Mutations in a minibinder against the PGDYG protein

The target is the PGDYG protein of Roseateles asaccharophilus.

Target sequence: MSGPPVPLRFRARAEAGFVLSPAQYPALRRVRKRPVEVMVEPVLRPLQLQTPEGPLQLLPGDVILDDGDGRRWGMSRAQLMRRYDCLDPSGQRWRSRPLQAQALQPAQAFEVQLFLHQSALLQGQPDDWLLDYGDGSLGVVAGDVFALSYEILEESV

Starting minibinder: MTEDDIDDLARRILIYLERRGIEPNSDAVEFSIPFTFDGGSTRRVRISLSREEIAELFRRRDEYFNR

Co-folded model of the target and the binder:
């Protein structure tokens, strides 16, 4: 075949539940995100946070998380409230809630079609992990971030 | 993705369109923007929008920004 290869593509779903089946993907692993404490800074004016993939636009009401180890990233306040528990009355210290998922490392470039935006294709690189959160959604985590942030559970799926 | 994640993506797309001077009646566009997952893992999302999808995004702007 002389044309470019067709990209491997996964599709998120609206319905809750795991998207990826262990019968279809026997290499699926159960994983757990290691708990992390972060300091949280509110975004008060529009700003750009620099990332390896380019500047990320943050809006007033968003937050910046800082893990104390040189990593900073942004999210909406709704995402913060859903994924973290506030540890103090000042609202500055937060701890991640437990997260378990199924994960697959496709070992090739891939795309994830985000459900409600069929025209939106999340790009995965060969070393990336595809995460299936069990709520219909899918995520992509860089291999080096996965190694730092997740542990693979020994039990089979 | 949750509804909040979807609204967040829509807001980021609209900010990109506005910064590039793309108006509600513009022709179709294709571009990419960064998207960060929890823990700071950032990847690009490739966006392809038809003329009709651009108009729909602008029409629903207040919904995405008022949640």
């Amino acid at each position: 075949m002389s044309g470019p290869p067709v990209p491997l593509r996964f599709r998120a779903r609206a319905e809750a539940g795991f998207v990826l089946s262990p019968a279809q993907y026997p290499a699926l692993r159960r994983v757990r995100k290691r708990p992390v404490e972060v300091m949280v800074e509110p975004v008060l004016r529009p700003l750009q946070l620099q990332t390896p993939e380019g500047p990320l636009q943050l809006l007033p009401g968003d937050v910046i998380l800082d893990d104390g180890d040189g990593r900073r990233w942004g999210m909406s306040r709704a995402q913060l409230m859903r994924r973290y528990d506030c540890l103090d009355p000042s609202g500055q210290r937060w701890r991640s809630r437990p997260l378990q998922a199924q994960a697959l490392q496709p070992a090739q470039a891939f795309e994830v079609q985000l459900f409600l935006h069929q025209s939106a294709l999340l790009q995965g690189q060969p070393d990336d992990w595809l995460l299936d959160y069990g709520d219909g959604s899918l995520g992509v985590v860089a291999g080096d971030v996965f190694a730092l942030s997740y542990e693979i559970l020994e039990e089979s799926v | 993705m949750t509804e909040d994640d979807i609204d967040d993506l829509a807001r980021r797309i609209l900010i990109y369109l506005e910064r590039r001077g793309i108006e509600p009646n513009s022709d179709a566009v294709e571009f990419s923007i960064p998207f960060t997952f929890d823990g700071g893992s950032t990847r690009r999302v490739r966006i392809s929008l038809s003329r009709e999808e651009i108009a729909e995004l602008f029409r629903r702007r207040d919904e995405y920004f008022n949640r």

All structures and effects on binding described here are computed predictions, and none has been measured in a laboratory.

1. I6Q leaves the design level by the score with the starting sequence, which remains the baseline. In the binder's first helix, I6 rests against target L116, whereas glutamine only grazes target F115. Binder T2 and D5 also lose polar bonds to target R82, apparently at little cost.

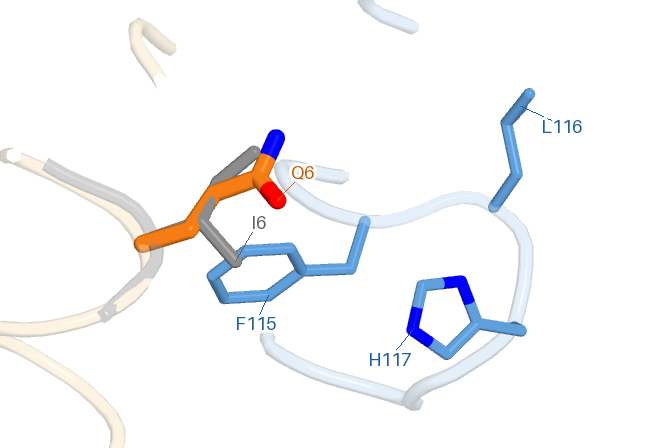
I6Q beside target F115, L116 and H117, with the old side chain gray, the new one orange and target residues blue. Dashes in these pictures mark polar contacts in a single prediction; the description keeps to bonds found in a majority of the models.

2. I47V also ties with the baseline and is not kept. The shorter side chain, on the binder's second strand, only brushes target S119 and A120, so the fuller packing of isoleucine against A120 seems dispensable.

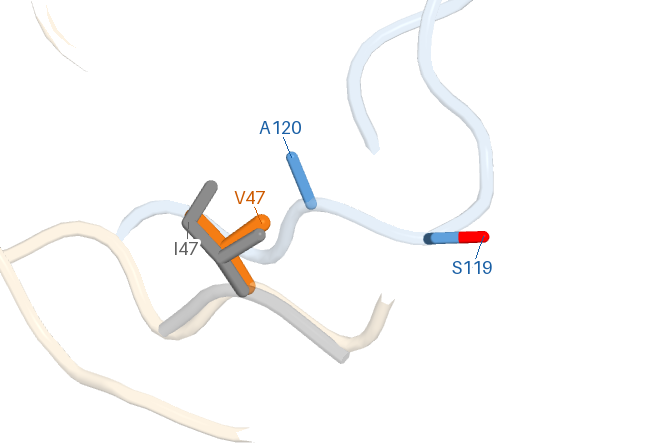
I47V near target S119 and A120.

3. With R19Y/V45L the score is essentially unchanged, and the baseline stands. Tyrosine gives up a hydrogen bond from the first helix to target Q57. On the second strand, leucine retains valine's contacts with target L114, A120 and L122 and adds L121. The mutations may each be neutral, or they may cancel.

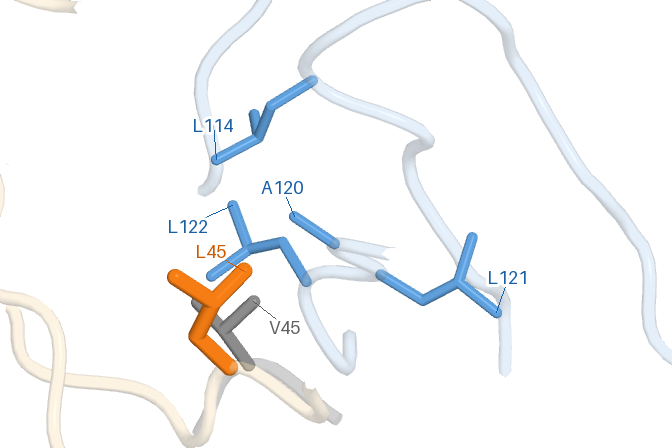
V45L among target L114, A120, L121 and L122.

4. A28P makes no appreciable difference to the score and is set aside. Neither residue at this binder loop position holds a lasting contact with the target.

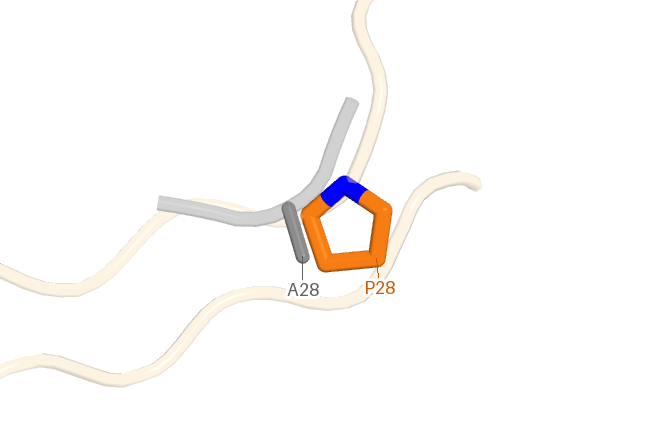
A28P, with no target residue near enough to be drawn.

5. F37Q is superior by the score and becomes the baseline. On the first strand, phenylalanine lies against target L122, G139 and V140, while glutamine touches these, W73 and Y133 only lightly. The contacts do not explain the gain, although a flexible polar side chain may fit this site more easily than a rigid ring.

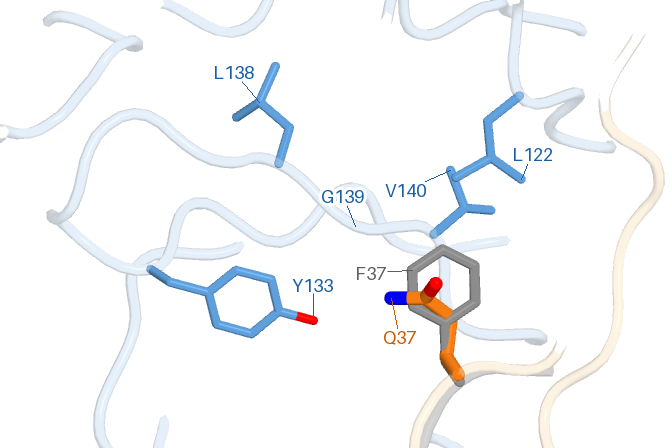
F37Q near target L122, Y133, G139 and V140.

6. R44D is inferior by the score and is discarded. This second-strand position keeps its backbone pairing with target Q123, but loses arginine's packing against target E53 and its hydrogen bond to the E53 backbone. Aspartate is probably too short to replace them, and its charge is ill suited to a neighbouring glutamate.

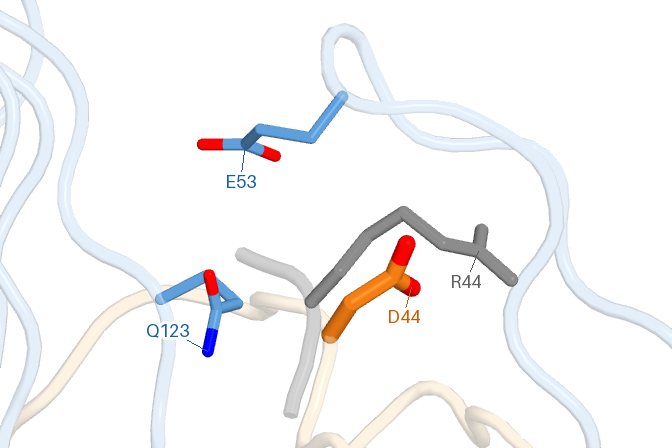
R44D beside target E53 and Q123.

7. By the score, R43Q is far inferior to the baseline. From the second strand, R43 forms salt bridges with target E53 and D128 and lies against Q125 and A142. Glutamine offers a hydrogen bond to target D128 and packing against V140, but no positive charge, which is the likely deficit. The salt bridge from binder D38 to target K33 also disappears.

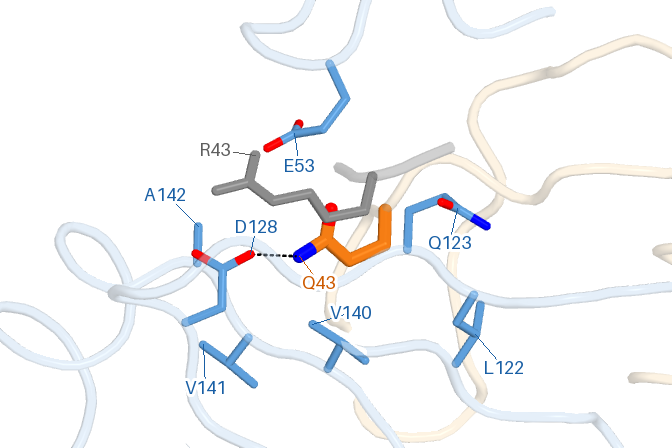
R43Q among target E53, D128, V140 and A142.

8. R19P/S41L gives an inferior design by the score. On the second strand, leucine packs against target V140, V141 and A142 but forfeits serine's hydrogen bond to the A142 backbone. Proline removes the bond to target Q57 and, lacking an amide hydrogen, may disturb the first helix. Either mutation could be responsible.

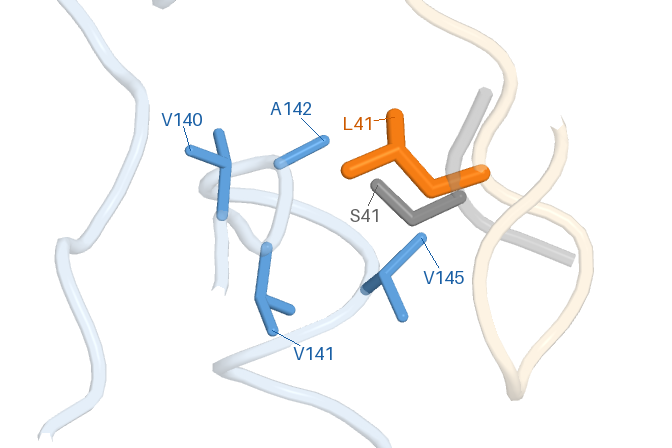
S41L near target V140, V141, A142 and V145.

9. I6Y/T36F is inferior to the baseline by the score. Both aromatic residues turn glancing contacts into closer packing, Y6 against target L116 and F36, on the first strand, against target L56, L58 and G74. Binder S41 meanwhile loses its packing with target V141. The extra bulk may shift the strands, but neither mutation is tested alone.

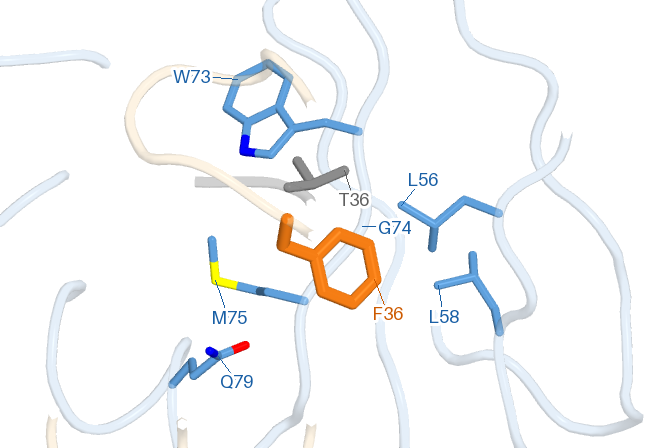
T36F beside target L56, L58, W73 and G74.

10. S41R proves far inferior by the score. Arginine gains a salt bridge with target D144, yet gives up serine's hydrogen bond to the target A142 backbone and its packing against V141 and V145. Binder R44 also stops packing against target E53. A new charge pair seems a poor substitute for the close fit of a small residue.

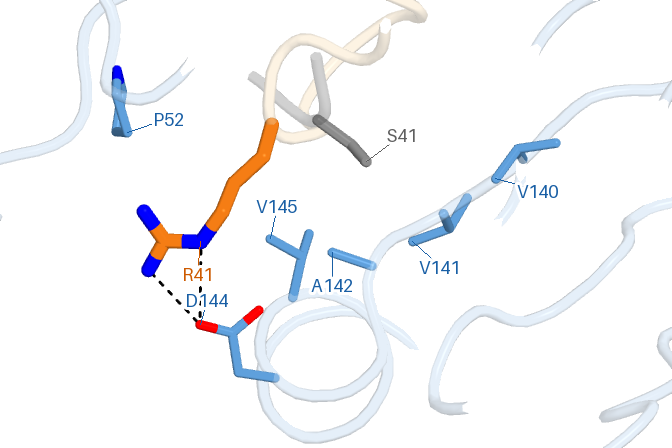
S41R near target V141, A142, D144 and V145.

11. For R12F/P34R, the result is far inferior by the score. In the baseline, R12 of the first helix touches target L56, bonds to the Q57 backbone and pairs with D62, while P34 of the first strand rests on target E53. The variant cannot be placed reliably on the target, so its contacts are unknown and the loss cannot be assigned to either mutation.

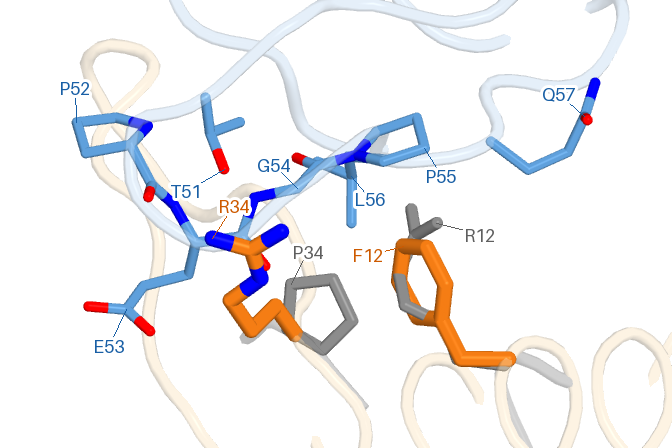
R12F/P34R laid onto the earlier design's pose, near target E53, L56 and Q57.

12. M1F/S41Y is far inferior by the score. At the binder's N terminus, phenylalanine contacts target F115 in place of L114. Y41 retains packing against target V141 and V145, but its hydrogen bond goes to Y150 instead of the A142 backbone, and binder D38 loses its salt bridge to target K33. Crowding at position 41 would fit the other substitutions there, though M1F may contribute.

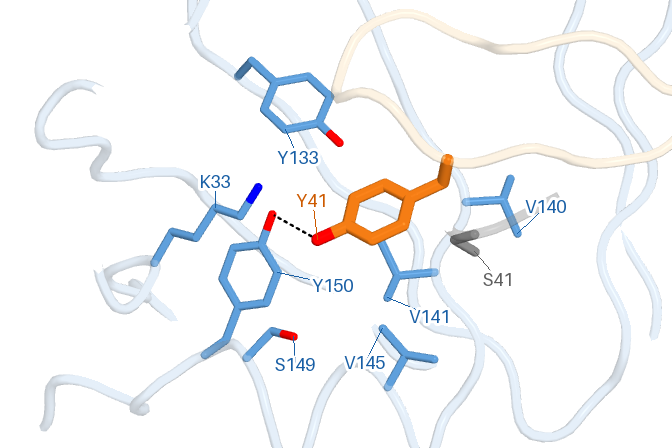
S41Y among target K33, V141, V145 and Y150.

13. The score places R43S/I47L as far inferior to the baseline. L47 packs against target A120 just as isoleucine does, whereas S43 makes only faint contacts and loses the salt bridges to target E53 and D128. As with R43Q, bonds from binder D38 and S41 to target K33 and A142 also vanish, which points to the missing arginine as the likelier cause.

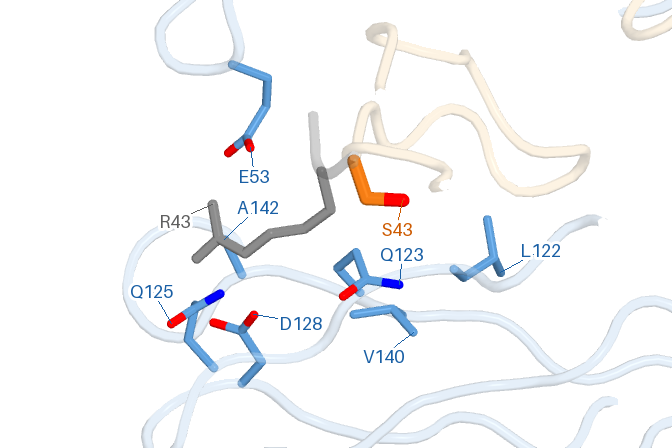
R43S near target E53, Q125, D128 and A142.

14. R11W yields a design inferior by the score. In the first helix, arginine only skims target S76, and tryptophan finds no stable partner. Binder D4 loses its packing against target A78, but these small changes do not clearly explain the result.

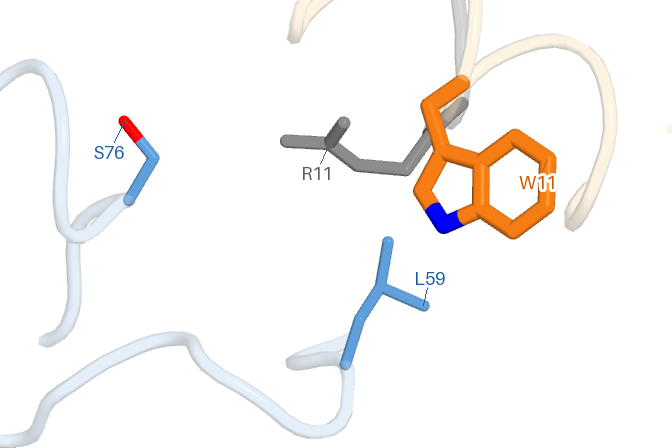
R11W near target L59 and S76.

15. R19I/Q37N is on a par with the baseline by the score and is not adopted. Isoleucine cannot keep the hydrogen bond to target Q57, while asparagine forms one to the backbone of target V140. The loss and gain may offset each other, or both may be minor.

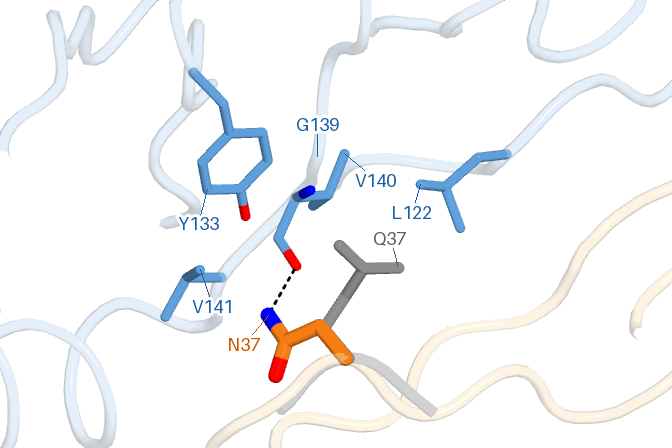
Q37N beside target L122, G139 and V140.

16. R12Q/T42V is superior by the score, and both mutations join F37Q in the baseline. Q12 keeps the hydrogen bond to the target Q57 backbone without arginine's contacts with L56 and D62. On the second strand, V42 replaces a hydroxyl with a methyl group and still lies against target T51 and E53. Binder T36 and Q37 gain hydrogen bonds to the backbones of target G74 and V140, respectively. The strands may be better seated, but neither mutation can be credited separately.

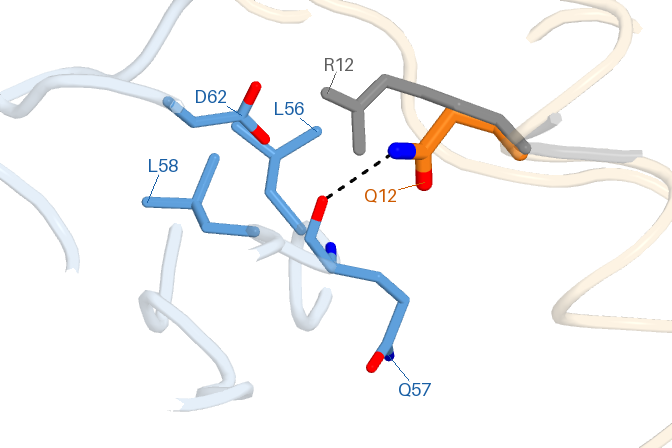
R12Q near target L56, Q57 and D62.

17. R46D/L49M, both on the second strand, is inferior to the new baseline by the score. D46 preserves the backbone pairing with target L121, ends a like-charge approach to target R9 and bonds to Q123, but loses the salt bridge with target E111. M49 loses leucine's slight contact with target H117. The E111 bridge may outweigh the gains, although the two mutations are not separated.

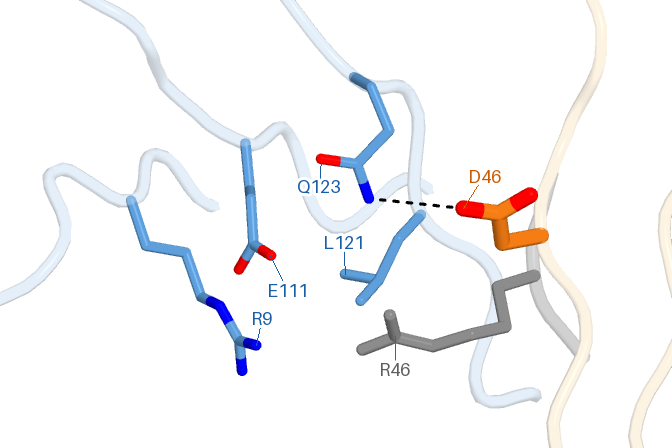
R46D among target R9, E111, L121 and Q123.

18. Q37S is level with the baseline by the score, so glutamine stays. Serine keeps the hydrogen bond to the target V140 backbone while shedding the packing against L122 and V140, and binder D38 gains contacts with target Y133. Bulk appears unnecessary at position 37.

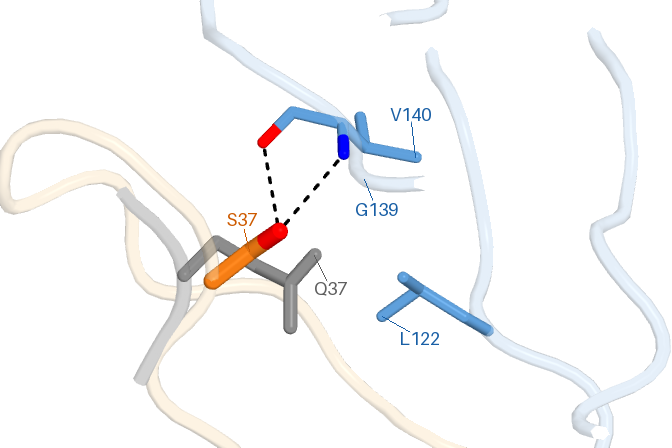
Q37S beside target L122, G139 and V140.

The best design overall carries R12Q/F37Q/T42V. It is far superior to the starting sequence by the score, and its interface is predicted with confidence.

Final sequence: MTEDDIDDLARQILIYLERRGIEPNSDAVEFSIPFTQDGGSVRRVRISLSREEIAELFRRRDEYFNR

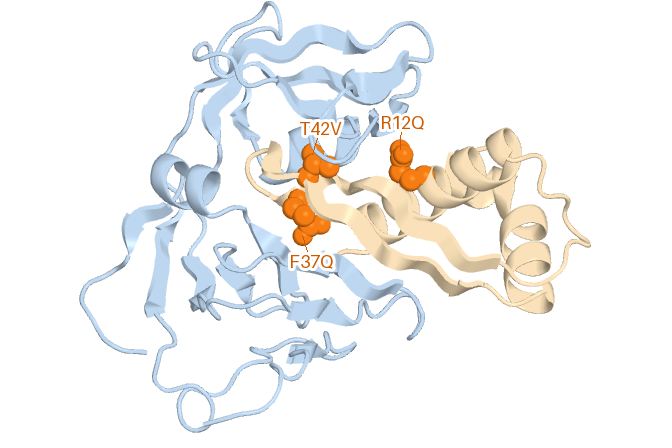
The final complex, with the target pale blue, the binder pale orange and the side chains of R12Q/F37Q/T42V as orange spheres.

The predictions favor a binder whose second strand pairs, through the backbones of R44, R46 and S48, with target Q123, L121 and S119. Arginines along this strand meet acidic target residues. The evidence is strongest for R43, which bridges target E53 and D128, followed by R44 against target E53 and, less certainly, R46 with target E111. Binder position 41 is best served by a small serine that bonds to the target A142 backbone.

At binder position 37, the predictions favor glutamine over phenylalanine and tolerate smaller polar residues that reach the target V140 backbone. Binder Q12 and V42 are favored as a pair, the first bonding to target Q57 and the second packing against target T51 and E53. The changes to avoid are shorter neutral residues at 43, aspartate at 44 and probably 46, bulky residues at 41 and tryptophan at 11. No design that adds an aromatic side chain improves predicted binding, even where it adds packing.